The target was a winged helix-turn-helix domain-containing protein from Bacteroidales.

Target sequence: MDIDSIGTWAGEVYKALEKSDTRSLGLKQIKKATKLKKDEIMAAFGWLGREGKIVITQLDEDIVAALVE

Starting nanobody (VHH) binder, numbered sequentially along the chain: QVQLQESGGGLVQAGGSLRLSCAASGRTSSILRMGWFRQAPGKEREFVATVLVAVGKPVYADFVKGRFTLSRDNAKNMVYLQMNSLKPEDTAVYYCGALDLELISSMSDNPVYWGQGTQVTVSS

The predicted pose of the binder on its target:
């Protein structure tokens, strides 16, 4: 895992959210859409969250990411 | 369960204004987004305006910019759509929708609660 890879994964997660009808997806939906592993998606969430592009909501058994814009 | 009740639709002349209201009740704590969609006869439902509850900054469809304003009453789980400079092509049934975190997490095919819709008719 390196910074260039995390940036690539962030781009993939962003595109999955942007393409979705709801602009919001849970972790399982993102795994299906991107073929990324959980830890790669979590790193992408950190990147996108730091950029202010998503809001993350922690549920008991899931994480939901939503595009701000 | 979440229940949505729209109001404020009606008949108006081109150039006129209407204000739509939507009240959410029930288990509203899991609502992630609220907003408005519309469906004209013979067309697919299309996005008009939404807001993330946590952020509060509205997002609008391209055709709407400058004419419609979405706002929220923070205390009441209410959203409003102020519609100005209405055109005949804005004629549609307008639906309030609430995107639910629990339905997203459960992989529901339909993670949005919908109201029954309110008719907006703009005459030329």
């Amino acid at each position: 895992m390196d910074i260039d890879s995390i940036g690539t994964w962030a781009g993939e997660v962003y595109k999955a959210l942007e393409k979705s009808d709801t602009r919001s997806l849970g972790l399982k939906q993102i795994k299906k859409a991107t073929k990324l592993k959980k830890d790669e998606i979590m790193a992408a969430f950190g990147w996108l969250g730091r950029e202010g592009k998503i809001v993350i909501t922690q549920l008991d058994e899931d994480i939901v990411a939503a595009l701000v814009e | 369960q979440v229940q949505l009740q729209e109001s404020g639709g009606g008949l108006v002349q081109a150039g006129g204004s209407l204000r739509l209201s939507c009240a959410a009740s029930g288990r509203t704590s899991s609502i992630l987004r609220m907003g408005w969609f519309r469906q004209a006869p013979g067309k697919e439902r299309e996005f008009v305006a939404t807001v993330l509850v946590a952020v509060g900054k509205p997002v609008y469809a391209d055709f709407v910019k400058g004419r419609f304003t979405l706002s929220r009453d923070n205390a009441k789980n209410m959203v409003y759509l102020q519609m100005n400079s209405l055109k005949p092509e804005d004629t549609a049934v307008y639906y309030c929708g609430a995107l639910d975190l629990e339905l997203i997490s459960s992989m529901s095919d339909n993670p949005v609660y919908w109201g029954q819709g309110t008719q907006v008719t703009v005459s030329s």

All structures and outcomes here were computed rather than measured, with each mutation's effect inferred from a predicted interface.

## Step 1: positions 33 and 99

Isoleucine in place of Arg33, with threonine in place of Leu99, was predicted to reduce affinity sharply relative to the starting design, the first incumbent. The variant could not be placed reliably on the target. In the binder's CDR1, Arg33 had hydrogen-bonded to target Ser24 and to the backbone of target Thr22, Arg23 and Leu67, which isoleucine's side chain cannot do. Leu99, in CDR3, had rested against target Thr22.

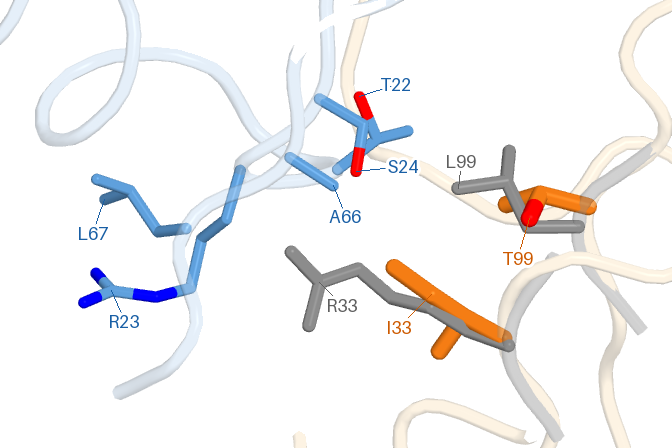
Isoleucine 33 and threonine 99 laid onto the earlier pose near target Thr22, Arg23 and Leu67, with old side chains gray, new ones orange and target residues blue. These views use one predicted model apiece and draw its polar contacts as dashes; the text counts only contacts that most of the models share.

## Step 2: positions 33 and 99 again

Tyrosine in place of both Arg33 and Leu99 was judged likely to be very detrimental to binding. Again no dependable pose emerged. Tyrosine's single hydroxyl probably could not replace arginine's several hydrogen-bond donors, although the ring at 99 may also have fitted poorly.

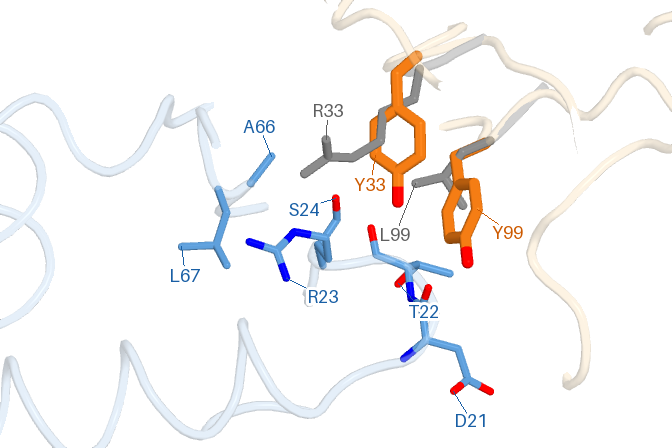
Tyrosines 33 and 99 laid onto the earlier pose near target Thr22, Arg23 and Leu67.

## Step 3: positions 101, 106 and 107

Isoleucine in place of Leu101, lysine in place of Ser106 and glycine in place of Met107 appeared to improve predicted binding, and this variant became the incumbent. Ile101 kept leucine's contacts with Thr57, Leu59 and Val64 on the target's strands. Residue 106 had no steady partner before or after. Gly107 only grazed target Gln29, whereas methionine had lain against target Lys28 and Gln29. These contacts did not explain the gain.

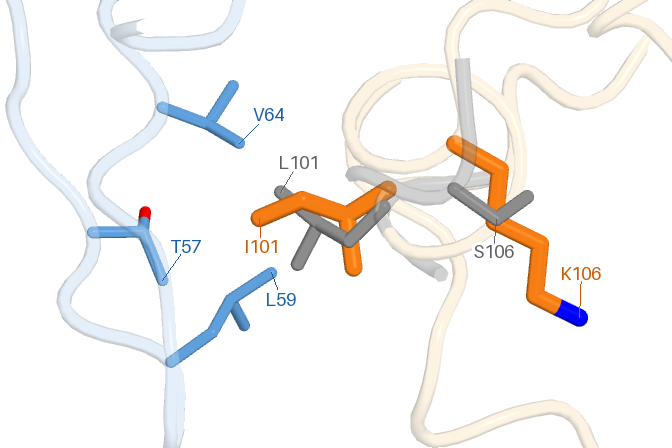
Isoleucine 101 and lysine 106, shown with target Thr57, Leu59 and Val64.

## Step 4: positions 99 and 111

The variant with valine in place of Leu99 and tyrosine in place of Pro111 was predicted to bind much more tightly, and became the incumbent. Val99 stayed against target Thr22, and Tyr111 settled onto that same loop residue, which proline had only brushed. Fuller burial of Thr22 plausibly outweighed the loss of binder Ser105's hydrogen bond to target Asp62, but neither mutation was tested alone.

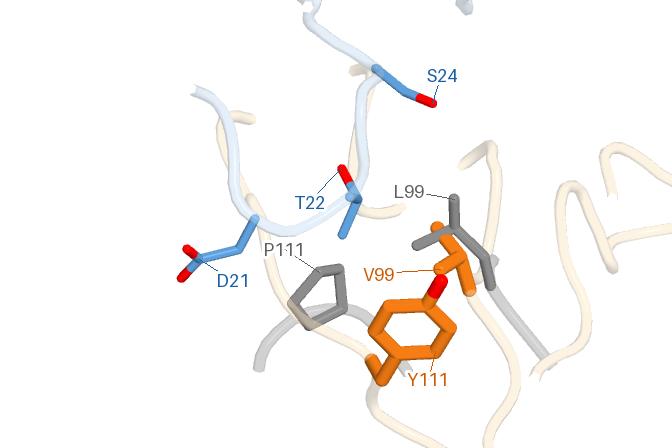
Valine 99 and tyrosine 111 with target Asp21, Thr22 and Ser24.

## Step 5: positions 101 and 107

With valine in place of Ile101 and proline in place of Gly107, the design behaved in the prediction as a badly compromised binder. The shorter Val101 still met target Thr57 and Val64 but no longer reached Leu59. Pro107, which has no amide hydrogen and stiffens a loop, lost the backbone hydrogen bond that Gly107 made to target Gln29 in the incumbent. Binder Ile104 picked up a bond to Gln29, apparently without making up the difference.

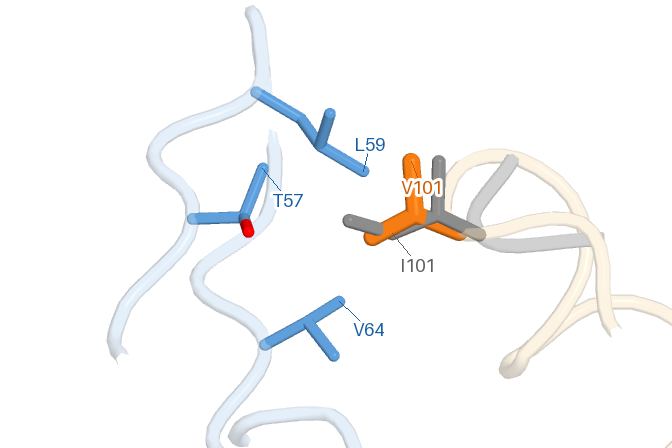
Valine 101 with target Thr57, Leu59 and Val64.

## Step 6: positions 32 and 101

Grafting alanine in place of Leu32 and leucine in place of Ile101 onto the incumbent greatly loosened its modelled grip. No trustworthy complex was obtained. Leu32 in CDR1 had covered target Ala66, which a lone methyl group might not reach. Leu101 had already fitted the target's strands in the starting design, so suspicion fell mainly on position 32.

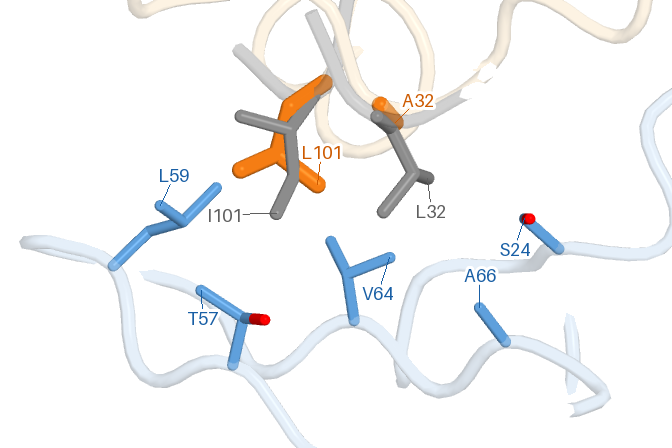
Alanine 32 and leucine 101 with target Ala66, Thr57, Leu59 and Val64.

## Step 7: positions 52, 107 and 109

Proline in place of Leu52, histidine in place of Gly107 and glutamate in place of Asp109 were together predicted to be strongly affinity-reducing. The binder's position became uncertain. Leu52 in CDR2 had made hydrophobic contact with target Val55 and Ala66, and Gly107 had bonded to target Gln29. Asp109 had nestled against target Ser20, Asp21 and Leu25, hydrogen-bonding to Thr22 and to the backbone of Asp21 and Thr22. Any of these could have been disrupted.

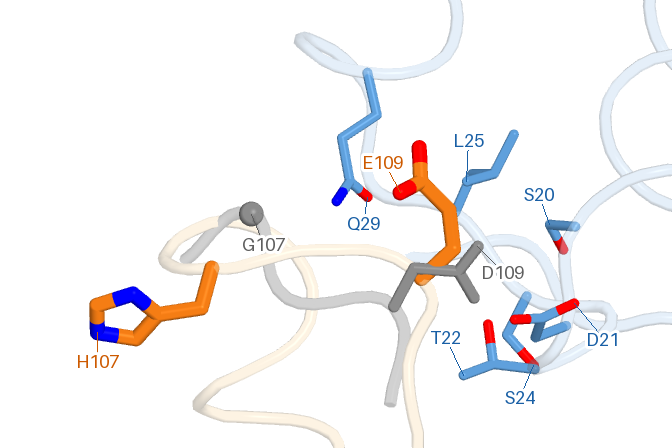
Histidine 107 and glutamate 109 with target Asp21, Thr22 and Gln29.

## Step 8: positions 59 and 110

Serine in place of both Val59 and Asn110 was judged likely to be neutral for binding, and the incumbent was retained. Binder Ser59 touched target Glu69 as valine had, while Ser110, like asparagine, only skimmed target Thr22. Neither original side chain seemed essential.

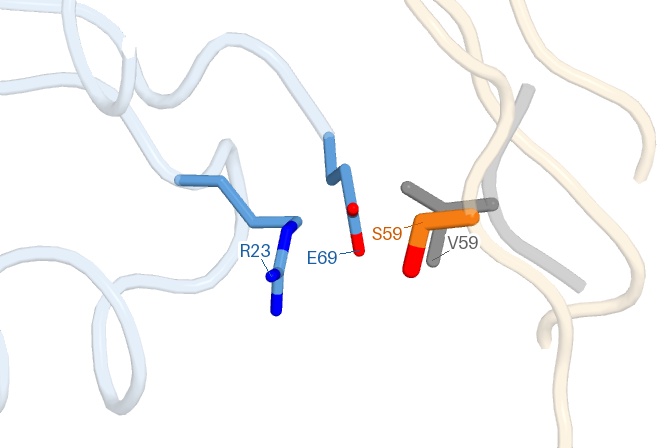
Serine 59 with target Arg23 and Glu69.

## Step 9: positions 57 and 105

Arginine in place of Lys57, with alanine in place of Ser105, appeared to strengthen predicted binding, and this variant became the incumbent. Binder Arg57 kept lysine's contact with target Val68 and its salt bridge to Glu69. Ala105 lay against target Leu59 as serine had, and binder Gly107 lost its bond to target Gln29. Arginine's broad charged group may have suited the glutamate, or alanine the greasy leucine, but the contacts did not settle the cause.

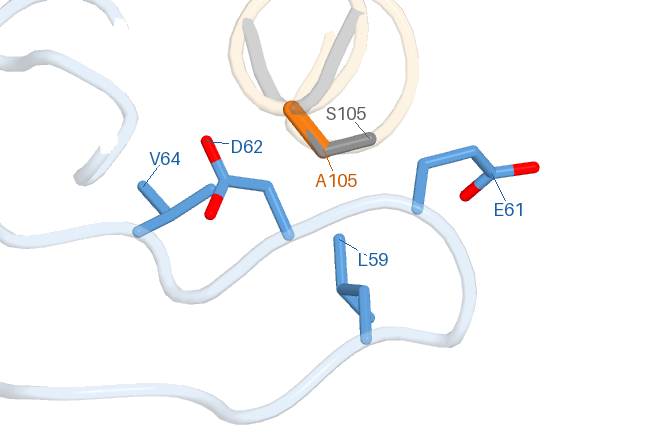
Alanine 105 with target Leu59, Glu61, Asp62 and Val64.

## Step 10: positions 33 and 102

The variant with glutamine in place of Arg33 and leucine in place of Glu102 was predicted to bind far less tightly. Gln33 bonded to target Ser24 and the Thr22 backbone but missed the backbone of Arg23 and Leu67, and binder Leu32 came off target Ala66. Leu102 sat against target Leu59, which glutamate had hardly touched. Arginine's bonds seemed to matter more than this added contact, even though its charge lay near that of target Arg23.

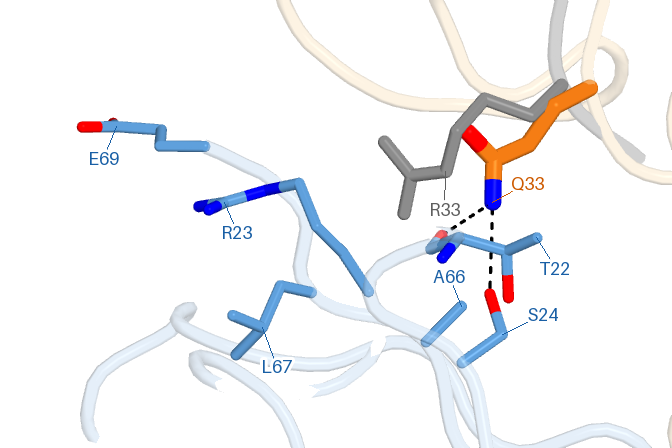
Glutamine 33 with target Thr22, Arg23, Ser24 and Leu67.

## Step 11: positions 33, 101 and 109

With leucine in place of Arg33, valine in place of Ile101 and tyrosine in place of Asp109, the design was modelled as a severely compromised binder. It found no convincing pose. The mutations removed both polar side chains that held the target's loop around Thr22, and shortened the one reaching target Leu59, so blame could not be apportioned.

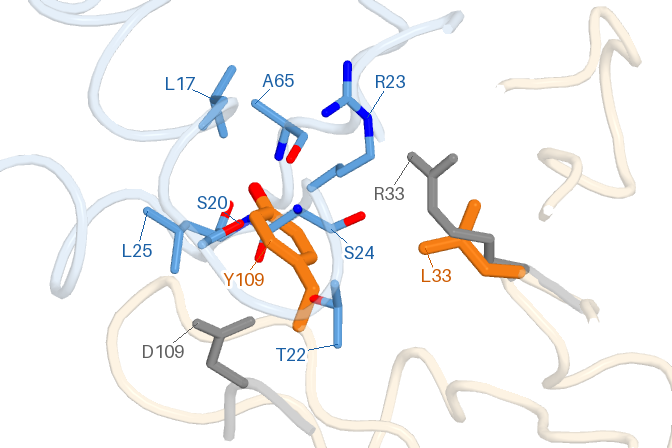
Leucine 33 and tyrosine 109 laid onto the earlier pose near target Ser20, Thr22, Arg23 and Leu25.

## Step 12: positions 57 and 106

Grafting tyrosine in place of Arg57 and methionine in place of Lys106 onto the incumbent weakened its predicted grip considerably. Binder Tyr57 remained against target Val68 and Glu69 and gained a backbone-to-backbone hydrogen bond with Val68, but the salt bridge vanished. Met106 lost the contact that lysine made with target Glu61 in the incumbent. Both mutations removed a positive charge beside a target glutamate, a plausible reason for the decline.

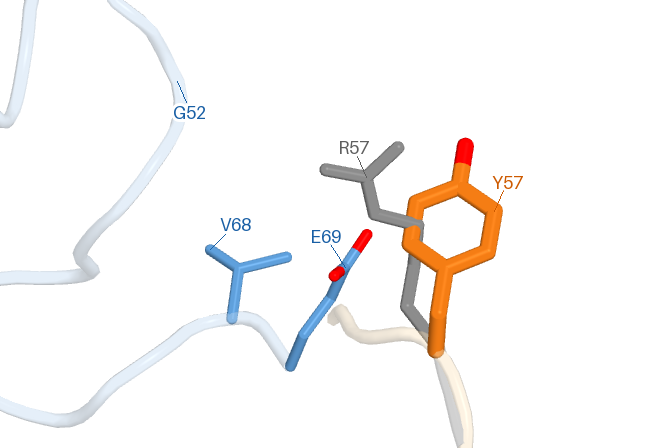
Tyrosine 57 with target Gly52, Val68 and Glu69.

## Step 13: positions 52 and 99

Methionine in place of Leu52, with arginine in place of Val99, was predicted to lower affinity steeply. No reliable arrangement was found. Methionine is hydrophobic but may have matched target Val55 and Ala66 less well than branched leucine. Arginine put a long, charged side chain where compact valine had met target Thr22.

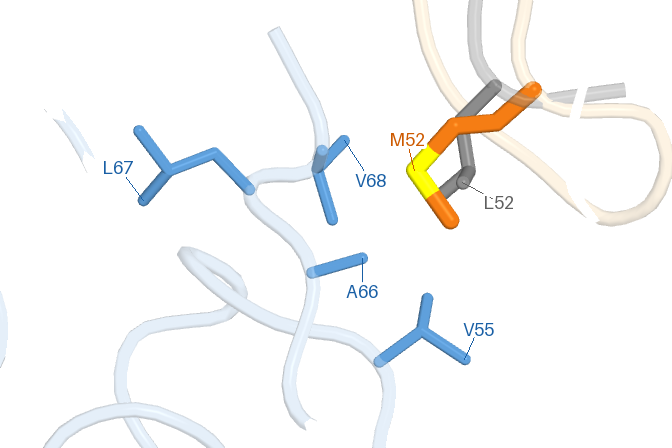
Methionine 52 with target Val55, Ala66, Leu67 and Val68.

## Step 14: positions 59 and 111

Threonine in place of Val59, with histidine in place of Tyr111, was judged likely to harm binding greatly. The pose was again uncertain. Binder Val59 had touched target Arg23 and Glu69, but a polar residue had been tolerated there in step 8. The likelier cause was therefore the smaller, more polar ring at 111, where tyrosine had covered target Thr22.

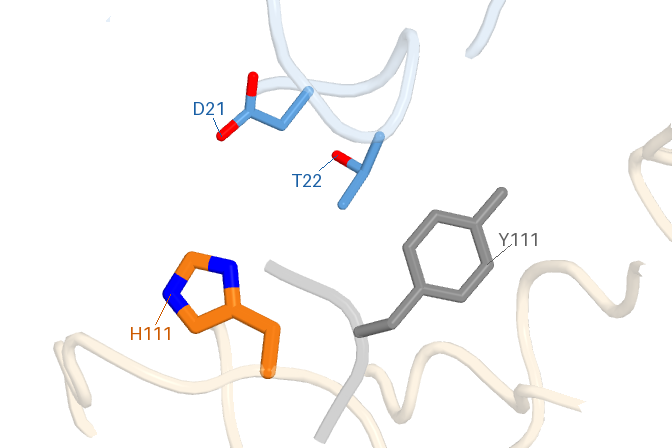
Histidine 111 laid onto the earlier pose near target Asp21 and Thr22.

## Step 15: positions 52, 57 and 102

Isoleucine in place of both Leu52 and Glu102, with leucine in place of Arg57, appeared to impair predicted binding, though less severely than the preceding step. Ile52 kept target Val55 and Ala66 and added Val68, while Ile102 made no lasting contact. Binder Leu57 retained target Val68 but lost Glu69 altogether. As in step 12, the missing salt bridge was a reasonable suspect.

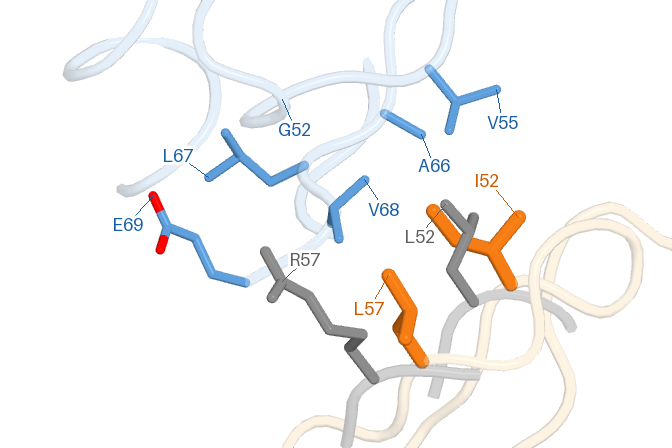
Isoleucine 52 and leucine 57 with target Val55, Ala66, Val68 and Glu69.

## Step 16: positions 32, 109 and 110

The variant with isoleucine in place of Leu32, glutamate in place of Asp109 and glycine in place of Asn110 was predicted to bind much less tightly. Ile32 only grazed target Ala66 and Ser24, and residue 110 stayed marginal. Glu109 lost aspartate's hydrogen bonds to target Asp21 and Thr22. Since the charge was unchanged, the extra methylene probably carried the carboxylate out of position, though the poorer fit at 32 may also have counted.

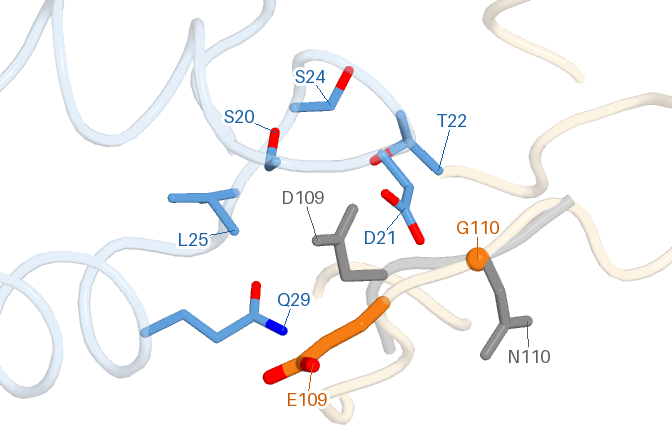
Glutamate 109 and glycine 110 with target Ser20, Asp21, Thr22 and Gln29.

## Step 17: positions 33 and 99

With alanine in place of Arg33 and isoleucine in place of Val99, the design behaved in the prediction as a far poorer binder. It could not be positioned with confidence. Both leucine and valine at 99 had fitted against target Thr22, so losing Arg33's bonds to the target backbone was the more probable cause.

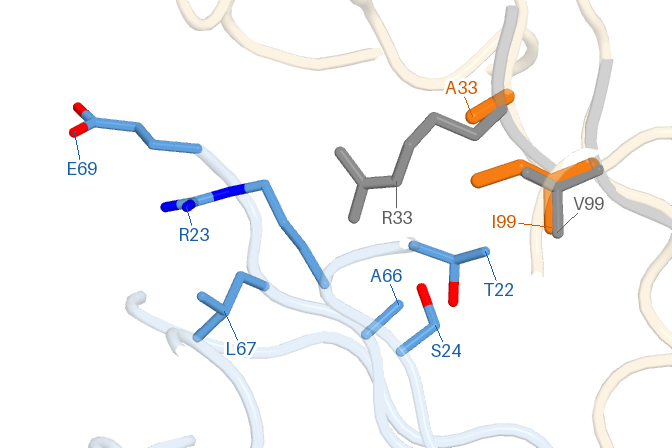
Alanine 33 and isoleucine 99 laid onto the earlier pose near target Thr22, Arg23 and Leu67.

## The resulting design

The best design was the incumbent from step 9, which carried Arg57, Val99, Ile101, Ala105, Lys106, Gly107 and Tyr111. It had a confidently modelled interface and was predicted to bind far better than the start.

Final sequence: QVQLQESGGGLVQAGGSLRLSCAASGRTSSILRMGWFRQAPGKEREFVATVLVAVGRPVYADFVKGRFTLSRDNAKNMVYLQMNSLKPEDTAVYYCGAVDIELIAKGSDNYVYWGQGTQVTVSS

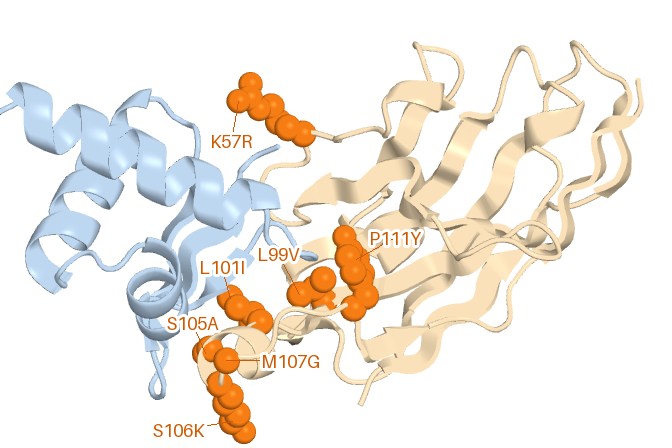
The whole final complex, with the target pale blue, the binder pale orange and side chains that differ from the start as orange spheres.

## What the target wanted

Since mutations always came in groups, each preference remained an inference. At the target's loop from Ser20 to Arg23, the predictions favored precise hydrogen bonding from binder Arg33 and Asp109, despite a like charge near each. They also favored covering target Thr22 with binder Val99 and Tyr111.

On the target's strands, they favored branched hydrophobic side chains of sufficient reach: binder Leu32 on Ala66, Leu52 on Val55 and Ala66, Ile101 on Thr57, Leu59 and Val64, and Ile104 on Leu25 and Val64. At the acidic edges they favored positive charge, with binder Arg57 bridging to target Glu69 and, less certainly, Lys106 beside target Glu61. Small residues at binder positions 105 and 107 accompanied gains, while 59 and 110 tolerated serine.

The predictions argued against replacing binder Arg33 or Asp109, even with a related residue, and against shortening 32 or 101, placing proline at 52 or 107, exchanging Tyr111 for histidine, or removing the charge at 57.